The target is a bacterial hydrolase of the NUDIX family, whose members typically cleave nucleoside diphosphates linked to another chemical group.

Target sequence: MAQKISVTVDSVVFCKANNQFKVLLIQRKNEPFKDEWALPGGFVNEGENLETAAKRELLEETGVEVKSMQQVQAFGEPGRDPRGHTISIAFLSRIFCEEHLKPSDDAKDAQWFAIEKLHSMKLAFDHDEIINVAQQFL

The binder is a nanobody of 118 residues, starting from this sequence: EVQLVESGGGLVQPGGSLTLSCAASGFTFEDFYMAWYRQAPGKKRELVAGVVDPSYIWYMDSVKGRFTISRDNAKNSVYLQMNSLRAEDTAVYYCAAQKIGWDDYLYWGQGTLVTVSS

A model of the two together, with the target as the first chain:
């Protein structure tokens, strides 16, 4: 029986300004969860390393280029992605809040959100849980 | 040419049932996640149910226990059995297909209207 499990990456990018941490989110362009806020990310290409995929998706969707990212955790609960059984590998990076954002490809917009504002927002997939875990590394 | 053709919509009373069908062509059916979306007047389109295979099926909360999605790969078809219908289920229902493992291969049918009214 062929395995039908996909792998994605999601990037939790933080910045700090005025003693407040913010997280970088994109507004989804496509279904599912169209117009909802989500972490920058996407499917890993065949033959592509996980960190490379995380940097690529981050750059493509937000215009942010980072030198390295820290792998945080895998998130693989069945049902987290309505499109199929999908395991996401979460990555972490910290950058300056002054980075210019250039949303493109699968994102309508990209913005910084104060972490304390997230509890009042509806995020796509399980991305609220991913951010909560990544915050432990700040 | 990719085609998704929905059928089975109509007028039904509250508590009634309908079966929606979607016949697909123009792609390798087994490579695609199949889904039903709906859009009520004045609302955003929302995912109702999705199926990869019998071991991976997803439902929105408000339809769990009432709706059943299934697919028949031999007939290139996906179905939505809708039971215990409510007024809030009134919408245009769209068949959708997305290539498994890809974000940008999403196809849409033209929709079939379901009206739940006494």
């Amino acid at each position: 029986m062929a395995q039908k499990i996909s792998v994605t990456v999601d990037s939790v990018v933080f910045c700090k300004a005025n003693n407040q941490f913010k997280v970088l989110l994109i507004q989804r362009k496509n279904e599912p969860f169209k117009d909802e806020w989500a972490l920058p990310g996407g499917f890993v290409n065949e033959g592509e390393n996980l960190e490379t995929a995380a940097k690529r998706e981050l750059l493509e969707e937000t215009g942010v280029e980072v030198k390295s990212m820290q792998q945080v955790q895998a998130f693989g609960e069945p049902g987290r992605d309505p499109r199929g059984h999908t395991i996401s590998i979460a990555f972490l990076s910290r950058i300056f809040c002054e980075e210019h954002l250039k949303p493109s490809d699968d994102a309508k917009d990209a913005q910084w959100f104060a972490i304390e504002k997230l509890h009042s927002m509806k995020l796509a997939f399980d991305h609220d849980e991913i951010i909560n875990v990544a915050q432990q590394f700040l | 040419e990719v085609q998704l053709v929905e059928s089975g919509g109509g007028l039904v009373q509250p508590g009634g049932s309908l079966t929606l069908s979607c016949a697909a062509s123009g792609f390798t059916f087994e490579d695609f996640y199949m889904a039903w979306y709906r859009q009520a007047p004045g609302k955003k389109r929302e995912l109702v149910a999705g199926v990869v295979d019998p071991s991976y099926i997803w439902y929105m909360d408000s339809v769990k226990g009432r709706f059943t999605i299934s697919r028949d790969n031999a007939k290139n078809s996906v179905y939505l059995q809708m039971n215990s219908l409510r007024a809030e289920d009134t919408a245009v229902y769209y068949c959708a297909a997305q290539k498994i493992g890809w974000d940008d291969y999403l196809y849409w049918g033209q929709g079939t209207l379901v009206t739940v009214s006494s």

The site on the target consists mostly of loops. It takes in the N-terminus from M1 to S6, a segment from E31 to E36, the strand residues G42 and F43, a loop from P78 to H85, and D106. Residues are numbered sequentially along each chain, not by an antibody scheme.

All structures and outcomes here are computed, so they are plausible predictions that no measurement has checked. Each design edits the parent sequence, meaning the best one so far. The first parent is the starting nanobody, which has no reliable modelled position on the target.

## Design 1: D103L

On this prediction, D103L in CDR3 would make binding weaker. The edit trades a negative charge for a hydrophobic side chain of similar size. Neither version can be placed with confidence, so no contact explains the loss. D103 stays.

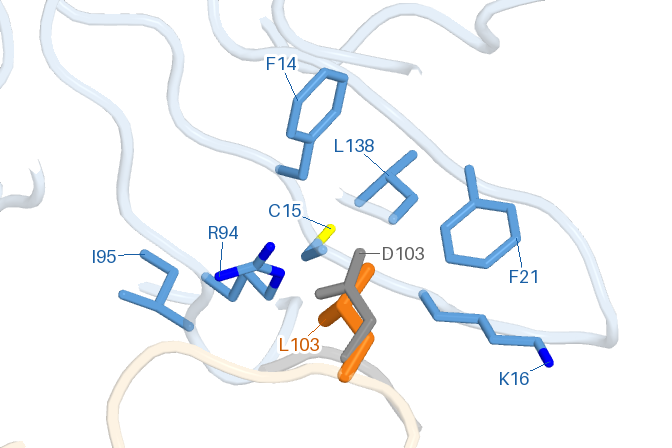
D103L is shown with the old binder laid onto the new pose, the old side chain in gray, the new in orange, and target residues including F14, F21 and I95 in blue. Dashes in these pictures mark polar contacts in a single prediction; some don't hold up in repeat predictions, and the text doesn't count them.

## Design 2: Y56E

The binder bearing Y56E in CDR2 is predicted to stick to the target less well than the parent sequence. Glutamate replaces a broad ring with a flexible, charged chain that is costly to bury. That may matter, but neither complex is defined well enough to tell. The edit is dropped.

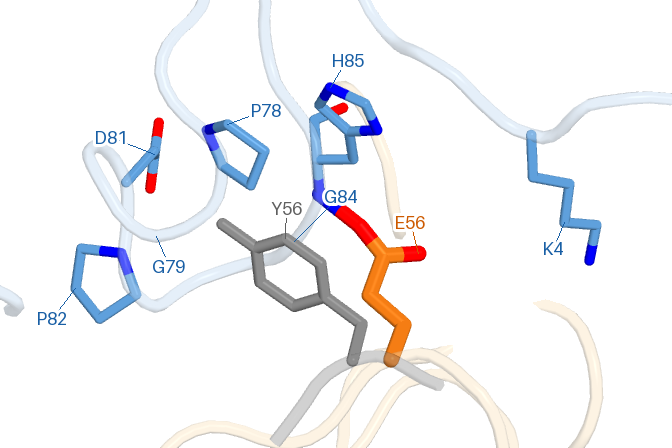
Y56E is shown with target K4 and loop residues including P78, P82 and H85.

## Design 3: D103V

With D103V, the complex is expected to form less readily. Again there is no dependable pose to inspect. Two hydrophobic replacements have now lost to aspartate, which suggests that this CDR3 position benefits from its charge or polarity. The parent is unchanged.

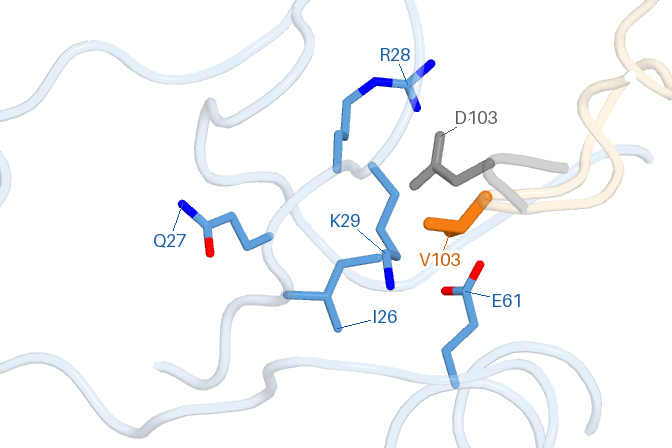
D103V is shown near target R28, K29 and E61, with the old binder laid onto the new pose.

## Design 4: G101V

For the G101V variant, we'd expect weaker binding than the parent's. Glycine allows backbone turns that branched valine resists, and CDR3 may need that freedom. Both placements are uncertain, so this inference rests on general chemistry alone. G101 is kept.

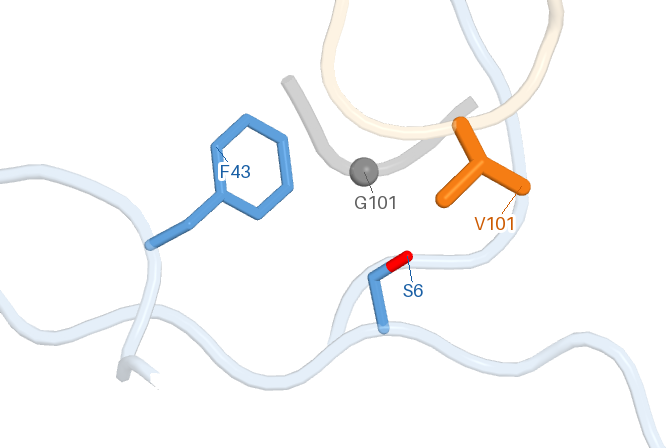
G101V is shown with target S6 and F43.

## Design 5: W102T

Relative to the parent sequence, predicted binding improves with W102T. The nanobody now takes a defined position, with T102 in CDR3 just grazing target F43. So light a contact is unlikely to account for the gain. More plausibly, the bulky tryptophan obstructs this approach and threonine leaves room. This design becomes the parent sequence.

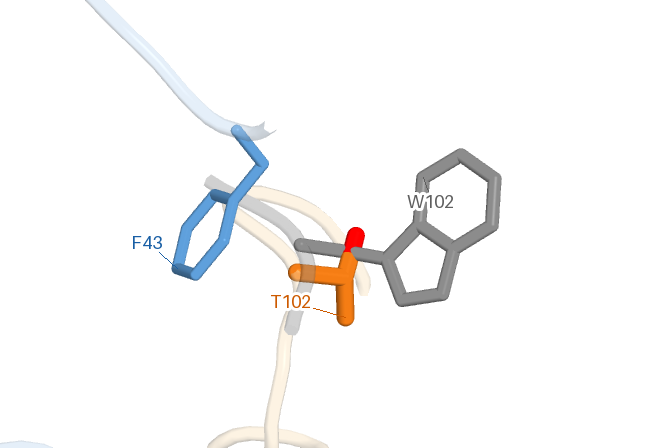
W102T is shown beside target F43.

## Design 6: Y56L

Against the target, the Y56L variant is predicted to perform far worse than the parent. Y56 rests against target P78, G79, G84 and H85, and hydrogen bonds to the target backbone at G79, D81 and G84. With leucine, the binder loses its defined position. A branched aliphatic group seems a poor substitute for a flat ring against this glycine-containing loop, and the edit is discarded.

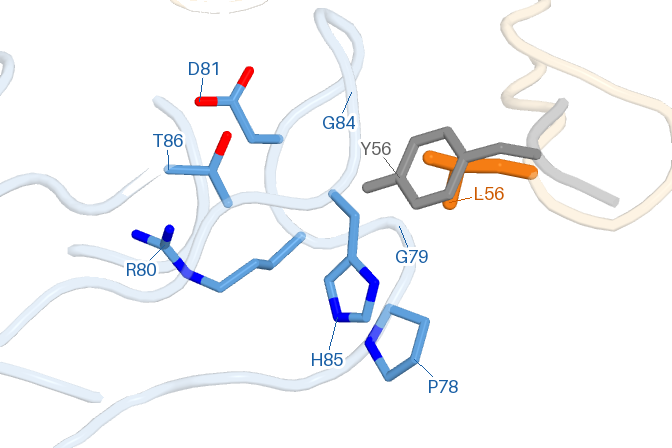
Y56L is shown with target P78, G79, D81, G84 and H85.

## Design 7: V52L

On this prediction, V52L in CDR2 would weaken binding. Valine brushes target R83 and G84, while leucine brushes target K4, G84 and H85. The extra carbon shifts these marginal contacts without producing firm packing, perhaps because the space suits a compact residue. V52 remains.

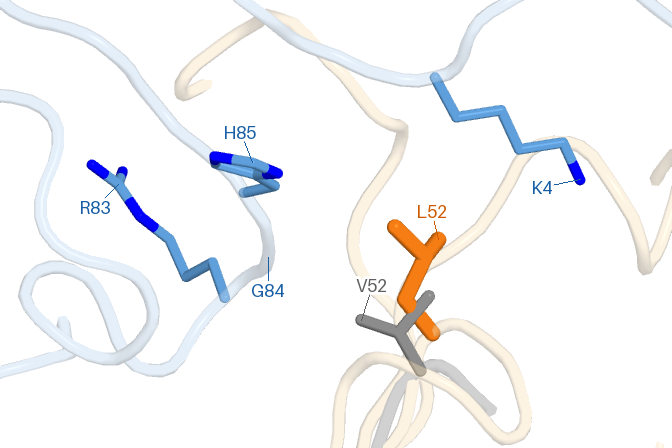
V52L is shown among target K4, R83, G84 and H85.

## Design 8: Y33K

The binder bearing Y33K in CDR1 is expected to hold the target far less well than the parent. Y33 lies against target P82 and R83, whereas the lysine variant cannot be reliably placed. A likely reason is that lysine gives up packing surface while bringing a positive charge near the target's arginine. Y33 is retained.

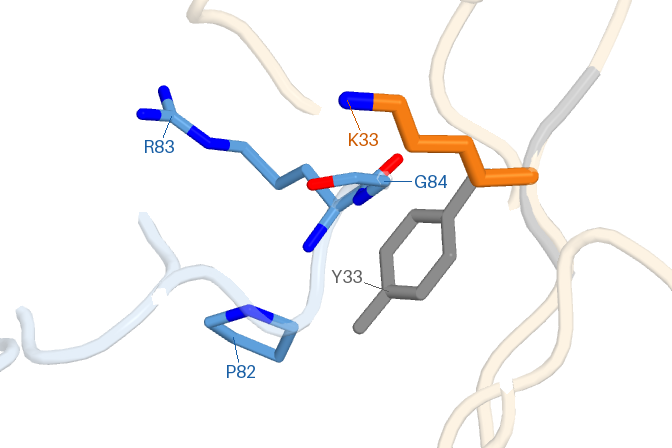
Y33K is shown near target P82, R83 and G84, with the variant laid onto the earlier design's pose.

## Design 9: W58F

With W58F in CDR2, the modelled complex forms about as readily. Both side chains sit against target P82. Aromatic faces pair well with proline rings, and a single ring appears sufficient here. With no clear gain, the parent keeps W58.

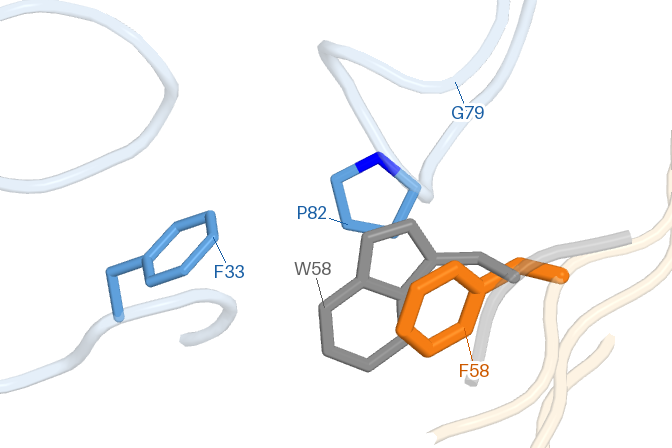
W58F is shown with target F33, G79 and P82.

## Design 10: Y33L

For the Y33L variant, we'd expect binding on par with the parent's. Leucine keeps the contact with target R83 but loses target P82. Elsewhere, binder W58 gains packing and a backbone hydrogen bond with target G79, and binder Q98 settles against target R83. These gains may offset the loss. Position 33 thus tolerates an uncharged, nonaromatic residue far better than lysine, although the parent keeps Y33.

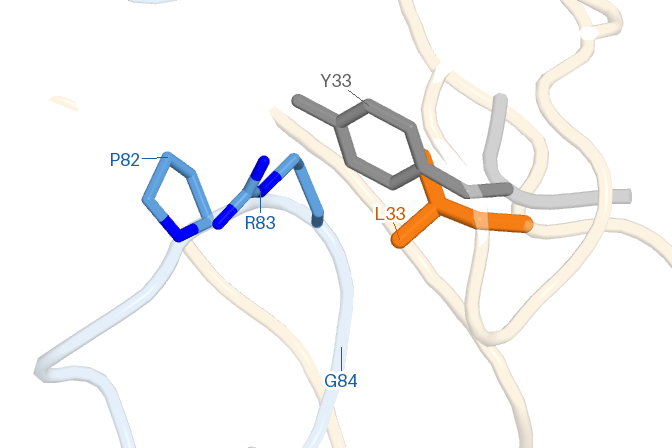
Y33L is shown beside target P82, R83 and G84.

## Design 11: E30D

Relative to the parent, predicted binding is essentially unchanged by E30D in CDR1. Glutamate only skims target K4, while the aspartate variant makes a backbone hydrogen bond to it. The charge is conserved, and a hydrogen bond that replaces one to water often adds little. E30 stays.

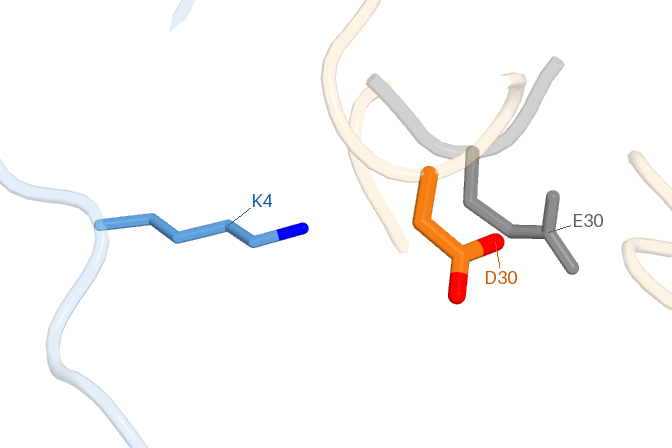
E30D is shown next to target K4.

## Design 12: Y56F

Against the target, the Y56F variant is predicted to perform far better than the parent. Removing the hydroxyl costs the hydrogen bonds to the backbone of target G79, D81 and G84. The ring also leaves target P78 and G79, keeps G84 and H85, and now meets P82.

One reading is that the hydroxyl holds the ring in a less favorable place, or that its bonds do not repay the cost of shedding water. More hydrogen bonds need not mean a better interface. Y56F joins W102T in the parent sequence.

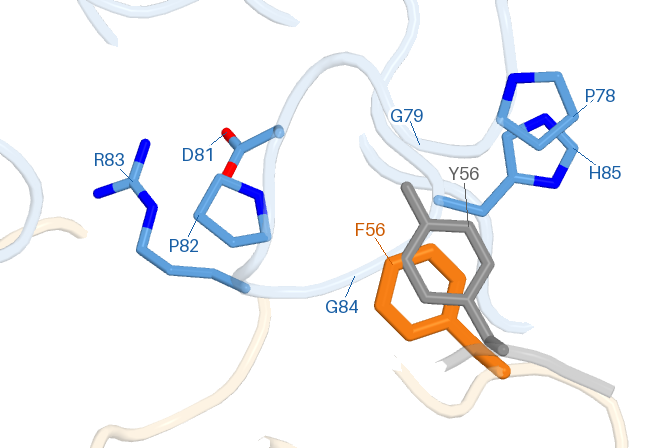
Y56F is shown against the target loop, including G79, P82, G84 and H85.

## Design 13: V52Y

On this prediction, V52Y would make binding much weaker. In the current parent, valine lightly touches target K4, R83 and G84, and with tyrosine no dependable pose remains. Together with V52L, this suggests crowding that worsens as the side chain grows. A residue with only light contacts does not necessarily have room to spare. V52 is kept.

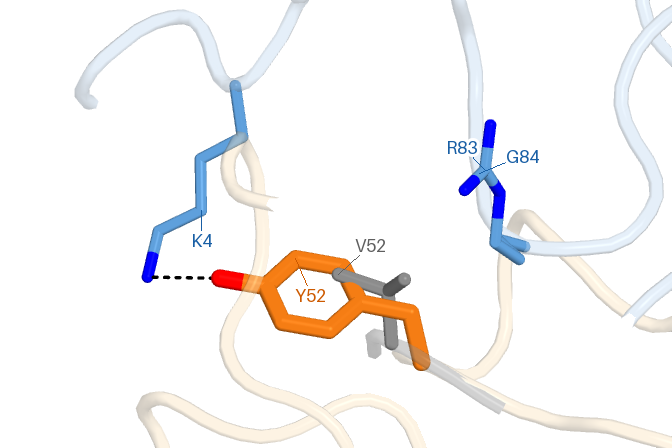
V52Y is shown with target K4, R83 and G84.

## Design 14: Q98D

The binder bearing Q98D in CDR3 is predicted to stick far less well than the parent. Glutamine makes glancing contact with target E31 and R83, and the aspartate variant has no settled position. Although an acid might pair with the arginine, it could also repel the glutamate. A longer, neutral amide probably suits these mixed charges better, and Q98 stays.

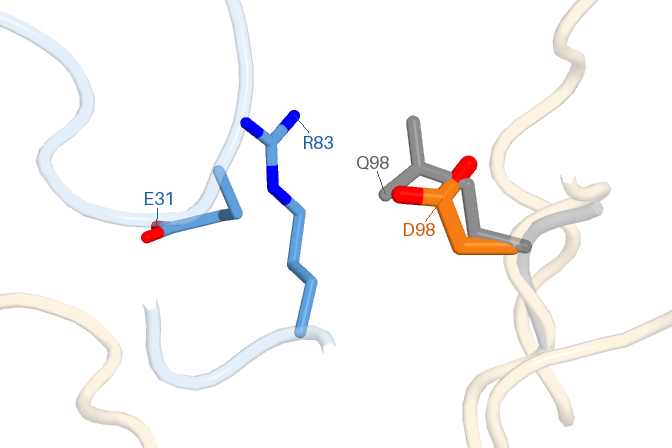
Q98D is shown near target E31 and R83, with the variant laid onto the earlier design's pose.

## Design 15: D53F

With D53F in CDR2, the complex is expected to form less readily. Either residue only grazes target K4, so the ring gains no packing. Meanwhile, binder K44 loses its salt bridge to target E36, and binder F56 loses contact with target P82. These indirect losses suggest that the edit shifts how the nanobody sits. It is not carried forward.

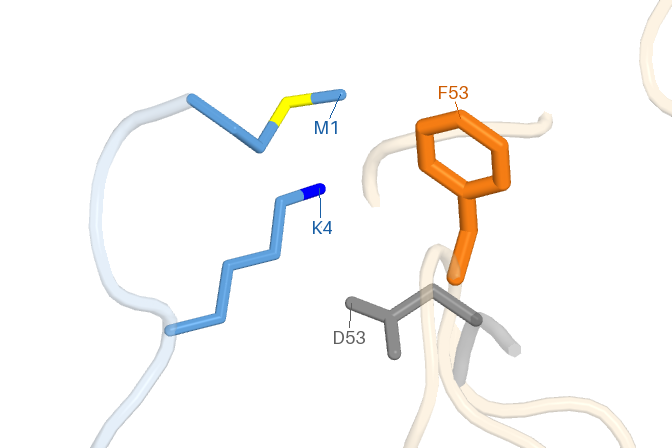
D53F is shown with target M1 and K4.

## Design 16: F56W

For the F56W variant, we'd expect weaker binding than the parent's. Tryptophan retains the contacts with target P82, G84 and H85 and adds R83, but binder E30 loses its backbone hydrogen bond to target K4. The larger ring may fit only by displacing other parts of the binder. F56 remains.

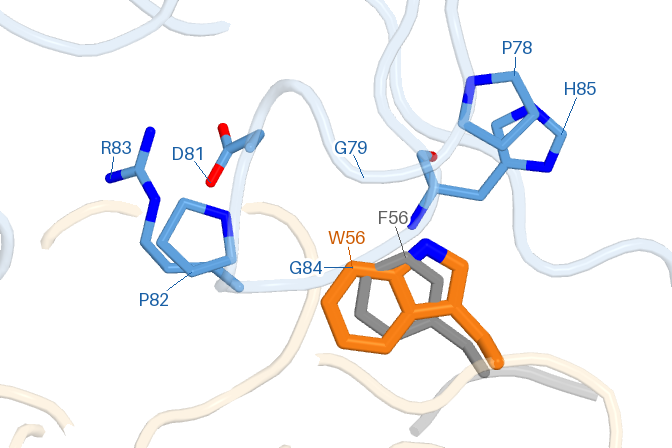
F56W is shown against target P82, R83, G84 and H85.

## Design 17: S55R

Relative to the parent, predicted binding improves with S55R in CDR2. Serine makes no consistent contact, whereas arginine lies along target M1 and hydrogen bonds to the backbone of target A2. Its length and hydrogen-donating tip appear to extend the interface to the target's N-terminus. S55R is added to the parent sequence.

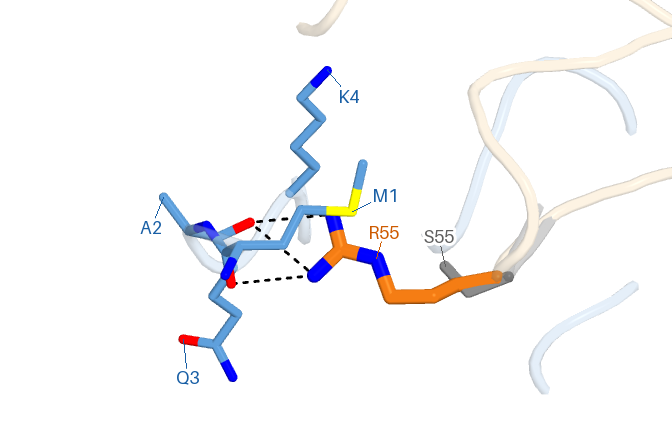
S55R is shown with target M1, A2, Q3 and K4.

## Design 18: R55K

Against the target, the R55K variant is predicted to perform far worse than the parent. Lysine holds neither target M1 nor A2, and a new contact between binder F56 and target G79 does not compensate. Since both residues are positive, arginine's advantage probably lies in the reach, flat shape and hydrogen bonding of its guanidinium group. R55 stays.

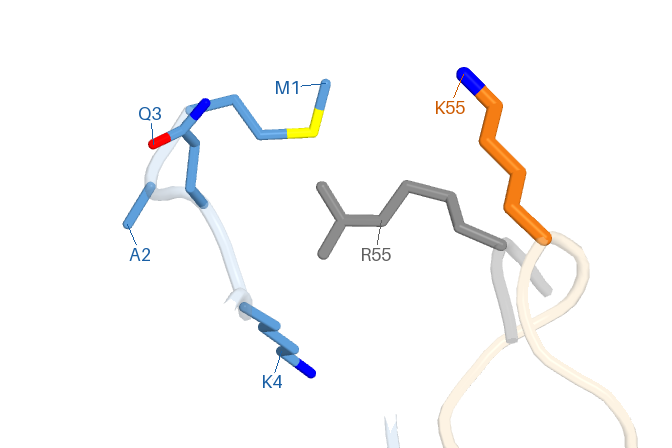
R55K is shown beside target residues M1 to K4.

## What the target wants from a binder

The best overall is design 17, which carries S55R, Y56F and W102T. It has a confidently modelled interface and is predicted to bind far better than the start.

Final sequence: EVQLVESGGGLVQPGGSLTLSCAASGFTFEDFYMAWYRQAPGKKRELVAGVVDPRFIWYMDSVKGRFTISRDNAKNSVYLQMNSLRAEDTAVYYCAAQKIGTDDYLYWGQGTLVTVSS

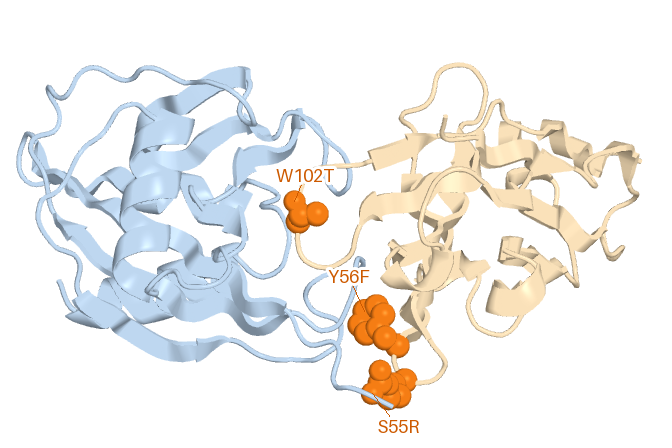
The whole final complex is shown with the target in pale blue, the binder in pale orange, and the side chains from S55R, Y56F and W102T as orange spheres.

The predictions favor a hydrophobic, largely aromatic surface around target P82, supplied here by binder Y33, L47, F56 and W58. Phenylalanine is the preferred residue among those tried at 56. Position 58 accepts tryptophan or phenylalanine, and position 33 accepts tyrosine or leucine.

Around this core, they favor arginine at binder position 55 to reach the target's N-terminus, and either acidic residue at 30, near target K4. Aspartate is preferred at 103, where in the final model it lies against target F43 and forms a salt bridge with target R83, despite the nearby negative charge of target D106. The framework also takes part, though no edit tests it. Binder Y37 and W108 press against target E31, binder R45 pairs with that glutamate while sitting close to the positive target K34, and binder K44 hydrogen bonds to the K34 backbone.

The predictions also favor keeping the binder's compact V52, G101 and T102, its neutral Q98 and its D53. They disfavor extra bulk at 52, 53, 101 or 102, lysine at 33 or 55, aspartate at 98, aliphatic residues at 103, and any of the tested alternatives to phenylalanine at 56.